The target was an ACT domain-containing protein from an Actinomycetota bacterium.

Target sequence: MREFTVTLANRPGQLAQLAKLLADHGVHLESLAAVALDGESIVRFLPQEPGLARRALDEAGLHYEEHPVLDTFVHGNTDALVELTEQLARAGVNIESMYLLHTNAEGRHFALIVDDTEAARSTLGT

Starting minibinder: RSSRRRWRLVASSVEVKRTPSGDLAIIQASIYASERDGERKYALLVEVFYLDDDGNVLLINASASSDSYDDIRAVRRRVTRRAEAAVQ

All structures and binding outcomes here were predicted from modeled complexes, not measured.

## Round 1: Val16Leu

Val16, on the binder's first strand, rested against the target's Thr85. With leucine in its place, predicted binding held steady. Leucine also reached Leu81 and Val82 on the same target helix, but binder Val14 lost a backbone hydrogen bond, perhaps offsetting the gain. Valine stayed.

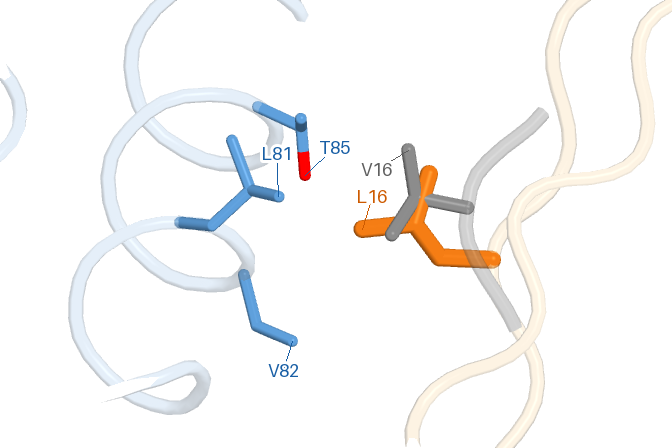
Val16Leu, with the old side chain gray, the new one orange and target Leu81, Val82 and Thr85 blue. In every panel, a dashed line is a polar contact in that particular model; the text follows the consensus of the predictions, so the two can differ.

## Round 2: Gln28Asn

On the binder's second strand, Gln28 hydrogen-bonded to target Ser97 and the backbone of Met98. Shortening it to asparagine moved predicted affinity up. Asn28 kept the Met98 bond and met target Tyr99, while binder Phe49 and Val57 gained packing against target Leu100. The shorter amide may have let these surfaces settle together. It was carried forward.

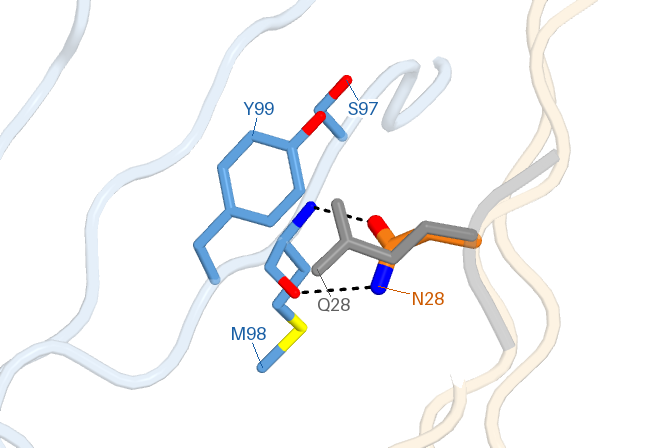
Gln28Asn beside target Ser97, Met98 and Tyr99.

## Round 3: Val16Leu

Binder Val16 still touched target Thr85. Introduced alongside Asn28, Val16Leu gave a predicted affinity similar to that of the best design so far. Leucine again added target Leu81 and Val82, suggesting that extra packing here offered little. It was not kept.

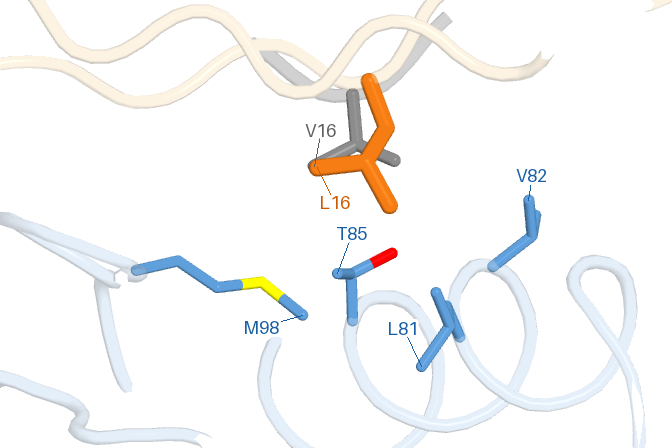
Val16Leu near target Leu81, Val82, Thr85 and Met98.

## Round 4: Ser12Ala

Ser12, on the binder's first strand, lay against target Glu96 and hydrogen-bonded to its backbone. When alanine was introduced, the modeled complex was tighter. Ala12 kept the packing without the bond, and binder Glu47 regained a salt bridge to target Arg44. The hydroxyl's bond may not have repaid the cost of shedding water. Ala12 was retained.

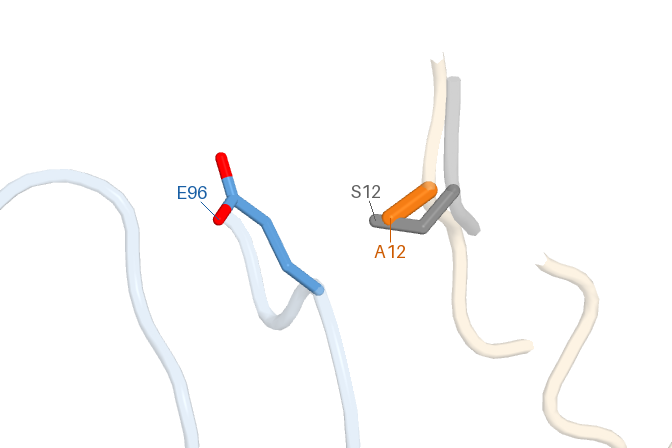
Ser12Ala against target Glu96.

## Round 5: Asp54Glu

Asp54 sat in a binder loop without lasting target contact. On lengthening it to glutamate, we saw essentially unchanged predicted binding. Glu54 found no partner either, which probably explained the indifference, and aspartate stayed.

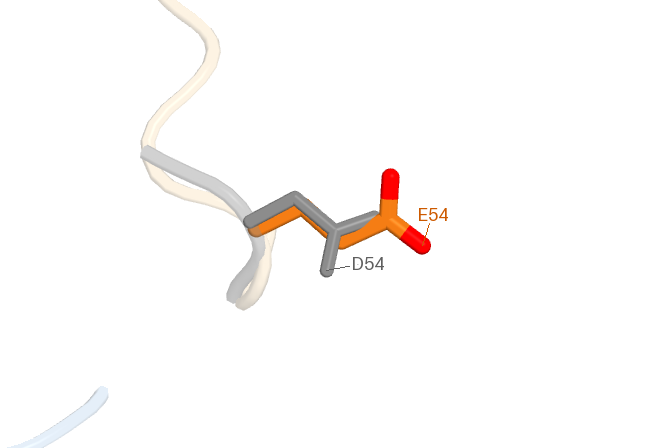
Asp54Glu, with no target residue close enough to draw.

## Round 6: Ala12Ser, Asn28Asp and Phe49Leu

Binder Ala12 touched target Glu96, Asn28 touched target Met98 and Tyr99, and third-strand Phe49 covered target Tyr99 and Leu100. With all three substituted, predicted affinity went sharply down. Ser12 restored its hydrogen bond, but neither Asp28 nor Leu49 packed against Tyr99. That loss plausibly added to the cost of undoing round 4, although the effects could not be separated. The set was dropped.

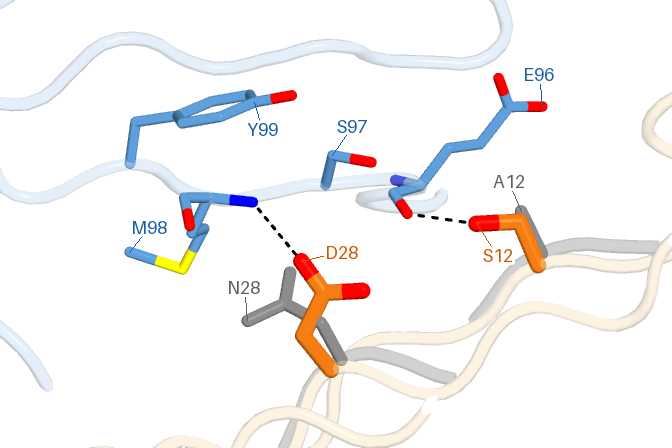
Asn28Asp and Ala12Ser along target Glu96, Ser97, Met98 and Tyr99.

## Round 7: Arg8Gln

Arg8, on the binder's first strand, leaned on target Glu65. Glutamine in this position conserved the predicted affinity. It hydrogen-bonded to Glu65, apparently an even trade, and was not adopted.

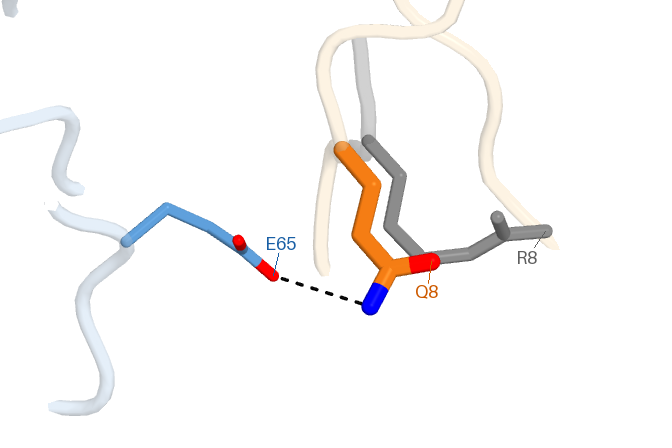
Arg8Gln beside target Glu65.

## Round 8: Tyr32Lys

Tyr32, on the binder's second strand, packed against target Ile42. When lysine was introduced, the complex was predicted to be far weaker. The binder could not be placed reliably, so its new contacts were unknown. A flexible, charged side chain was probably a poor replacement for a ring on this hydrophobic spot. Tyrosine stayed.

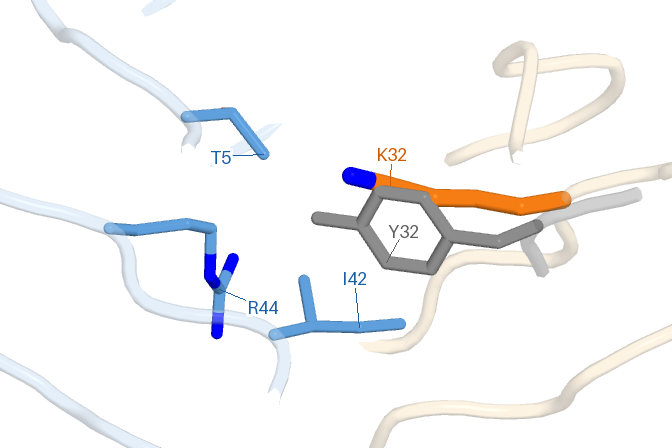
Tyr32Lys near target Thr5, Ile42 and Arg44.

## Round 9: Asp53Gln

From a binder loop, Asp53 hydrogen-bonded to both the backbone and side chain of target Thr78. With glutamine, we saw much looser predicted binding. Gln53 held no stable contact, and its neighbor Asp52 lost a backbone bond to target Arg108. A short carboxylate seemed suited to anchoring the loop at the start of the target helix, and Asp53 remained.

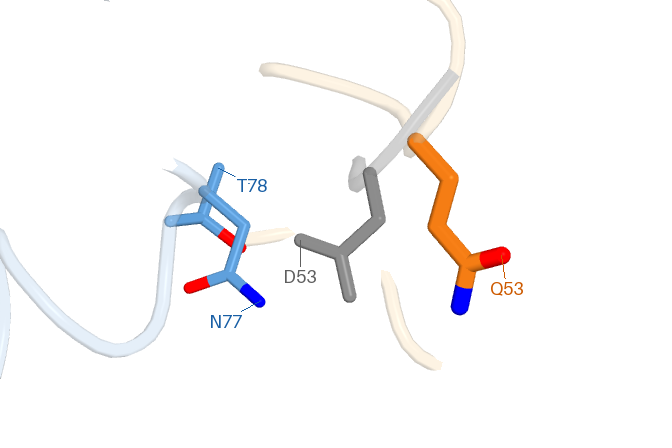
Asp53Gln beside target Asn77 and Thr78.

## Round 10: Arg18Lys, Tyr32Lys and Ala43Phe

Binder Arg18 hydrogen-bonded to target Thr78 and formed a salt bridge with Asp79, while binder Tyr32 and Ala43 touched target Ile42 and Leu37, respectively. The three substitutions registered a steep fall in predicted affinity and were discarded. No trustworthy arrangement emerged. Tyr32Lys had done similar damage alone, so the other two could not be judged.

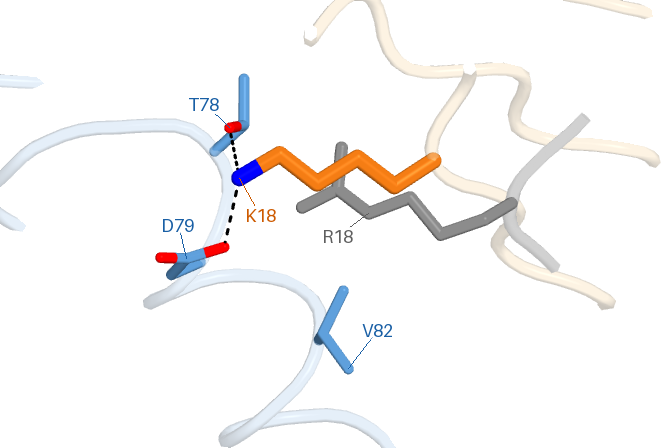
Arg18Lys near target Thr78, Asp79 and Val82.

## Round 11: Arg8Leu, Leu51Phe and Asp53Glu

Binder Arg8 touched target Glu65, Asp53 held target Thr78, and third-strand Leu51 grazed a target patch including Leu81, Leu100 and Phe110. Together, these substitutions severely compromised predicted affinity, and none was kept. The binding geometry was too uncertain to read. Lengthening residue 53 may have disturbed the loop, as in round 9, but crowding by phenylalanine was also possible.

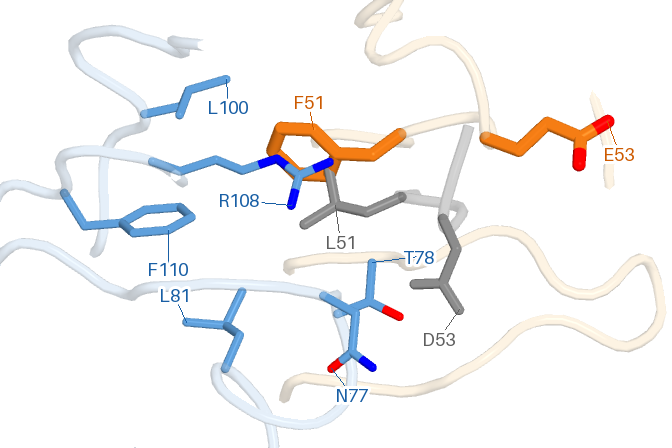
Leu51Phe and Asp53Glu among target Asn77, Thr78, Leu81, Leu100, Arg108 and Phe110.

## Round 12: Tyr32Ala

Binder Tyr32 still lay on target Ile42. When it was trimmed to alanine, the modeled complex was much weaker. Ala32 scarcely reached Ile42, and binder Glu47 lost its salt bridge to target Arg44. Taken with the lysine result, this suggested that the ring's broad packing surface mattered. Tyrosine was preserved.

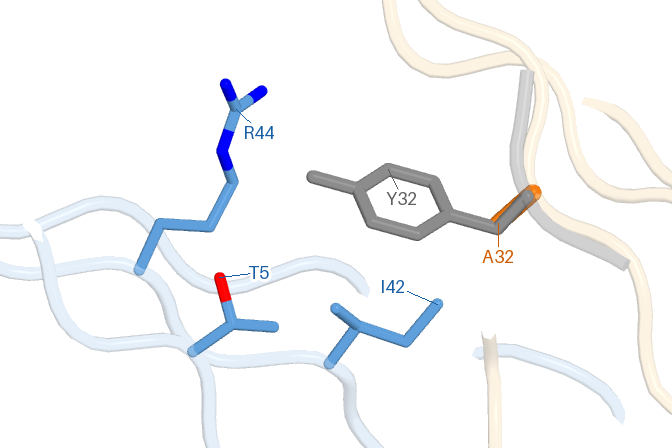
Tyr32Ala near target Thr5, Ile42 and Arg44.

## Round 13: Ser30Arg

Ser30, on the binder's second strand, only brushed target Arg44. With arginine there, we saw tighter predicted binding. Arg30 formed a salt bridge with target Glu3, hydrogen-bonded to Ser97 and Tyr99, and lay against that tyrosine. These gains apparently outweighed the nearby positive charge of Arg44. The substitution joined Asn28 and Ala12 in the best design so far.

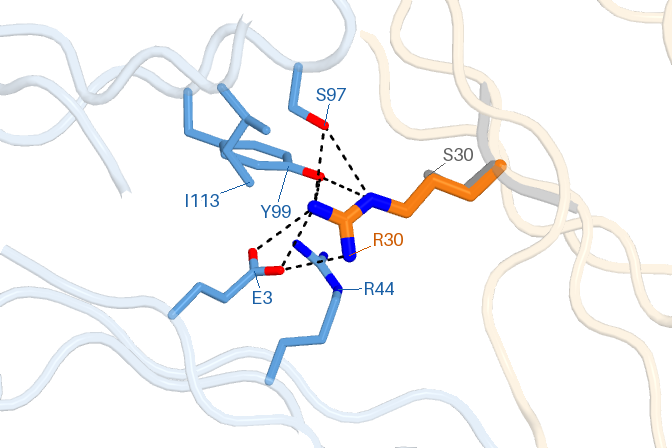
Ser30Arg among target Glu3, Arg44, Ser97, Tyr99 and Ile113.

## Round 14: Ser13Tyr

Ser13, on the binder's first strand, made glancing contact with target Ile95 and Glu96. For tyrosine, the affinity prediction came back far lower. Backbone hydrogen bonds formed to both target residues, yet binder Val14, Val16 and Asn28 each lost packing. The bulky ring may have shifted how the sheet sat, and serine stayed.

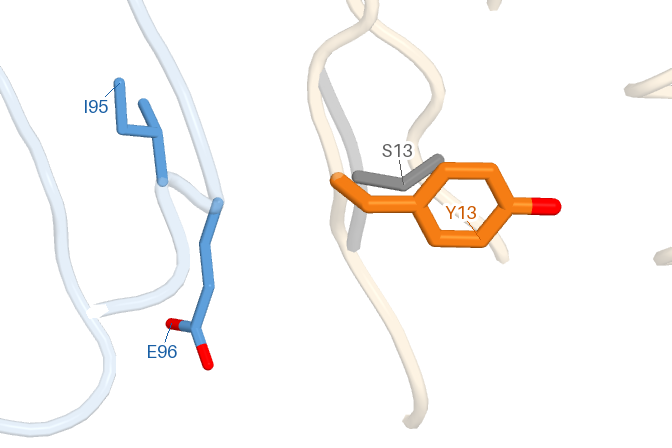
Ser13Tyr beside target Ile95 and Glu96.

## Round 15: Arg30Tyr

Binder Arg30 linked target Glu3, Ser97 and Tyr99. Placed here, tyrosine gave a reduced predicted affinity. It hydrogen-bonded to target Arg44 and Ser97 but gave up Glu3 and Tyr99. Relieving the charge repulsion seemed worth less than arginine's network, so Arg30 remained.

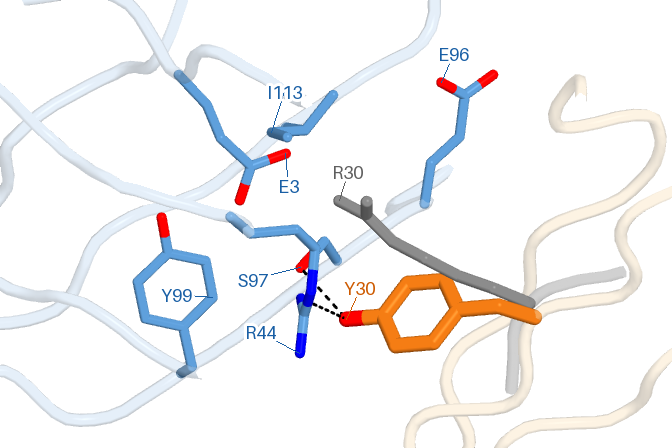
Arg30Tyr among target Glu3, Arg44, Ser97 and Tyr99.

## Round 16: Leu45Ala

Leu45, on the binder's third strand, covered target Val35 and Leu37. When alanine replaced it, the predicted complex was weaker. Ala45 reached only Val35, and new contacts near the binder's N-terminus apparently could not make up for the thinner hydrophobic cover. Leucine was kept.

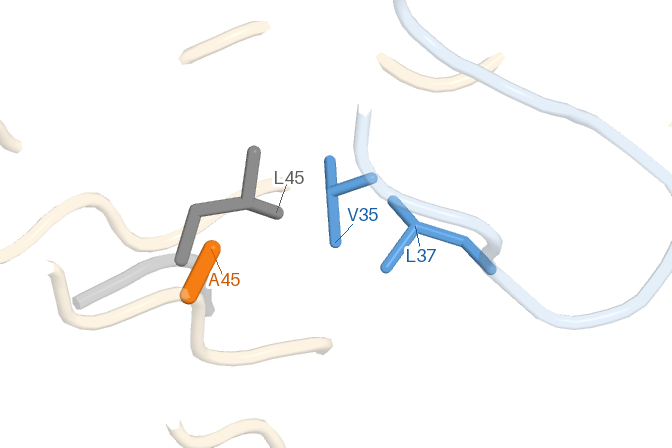
Leu45Ala against target Val35 and Leu37.

## Round 17: Arg6Ile, Arg8Ser and Phe49His

Binder Arg6 touched target His63, Arg8 skimmed target Glu65, and Phe49 lay on target Tyr99 and Leu100. On substituting all three, we saw looser predicted binding. Ile6 and Ser8 had no persistent contacts, while His49 kept both partners. A more polar ring or the removal of positive charges near an acidic target could have been responsible. None was carried forward.

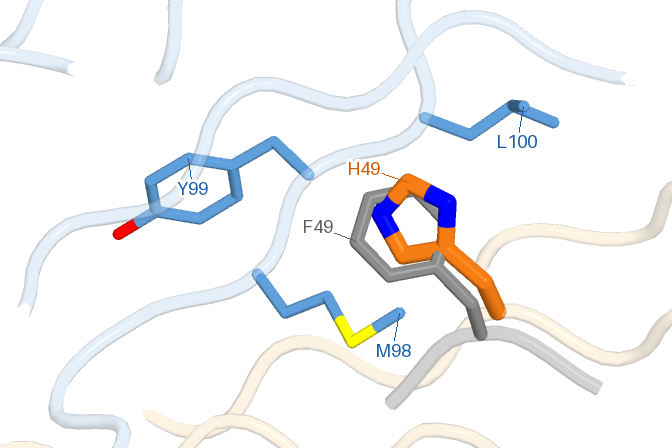
Phe49His near target Met98, Tyr99 and Leu100.

## Round 18: Trp7Phe, Arg8Thr and Asn56Asp

Binder loop residue Trp7 touched target Thr7 and Ile42 and hydrogen-bonded to Glu40. Binder Arg8 hardly met target Glu65, and fourth-strand Asn56 had no regular partner. With the three substitutions, predicted affinity went up. Phe7 packed against target Thr7, Leu37, Glu40 and Ile42, while binder Thr8 and Asp56 made no lasting contact. Binder Tyr32, Ser34 and Arg36 gained contacts with target Val35, Leu37 and Asp38, respectively. The smaller ring may have allowed a closer fit, though its contribution was not isolated. All three were kept.

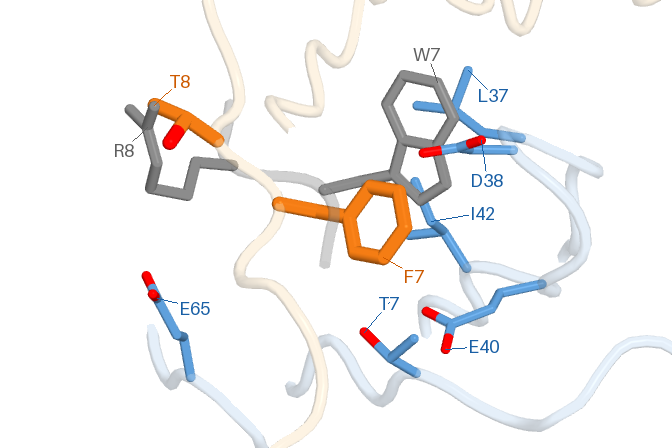
Trp7Phe and Arg8Thr near target Thr7, Leu37, Asp38, Glu40, Ile42 and Glu65.

## What the predictions favored

The best design overall combined Trp7Phe, Arg8Thr, Ser12Ala, Gln28Asn, Ser30Arg and Asn56Asp, and was predicted to bind far better than the starting minibinder.

Final sequence: RSSRRRFTLVAASVEVKRTPSGDLAIINARIYASERDGERKYALLVEVFYLDDDGDVLLINASASSDSYDDIRAVRRRVTRRAEAAVQ

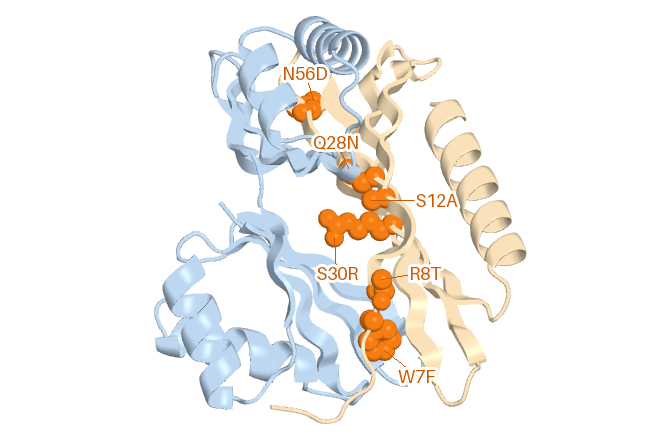
The final complex, with the target pale blue, the binder pale orange and side chains that differ from the start as orange spheres.

Against the target strand from Glu96 to Leu100, the predictions favored small residues at binder positions 12 and 13, a short neutral amide at 28, and an arginine at 30 that could reach target Glu3. Phenylalanine appeared useful at 49, though it was only changed in combination.

Over target Val35, Leu37 and Ile42, they favored hydrophobic cover from binder Tyr32, Leu45 and possibly Phe7. At target Thr78 they favored the short carboxylate of binder Asp53, with binder Arg18 bonding alongside it. Extra length at binder positions 16 and 54 brought no predicted benefit.

The changes to avoid, by these predictions, were removing the ring at 32, trimming 45, lengthening 53, and placing tyrosine at 13 or 30, even where it made new hydrogen bonds.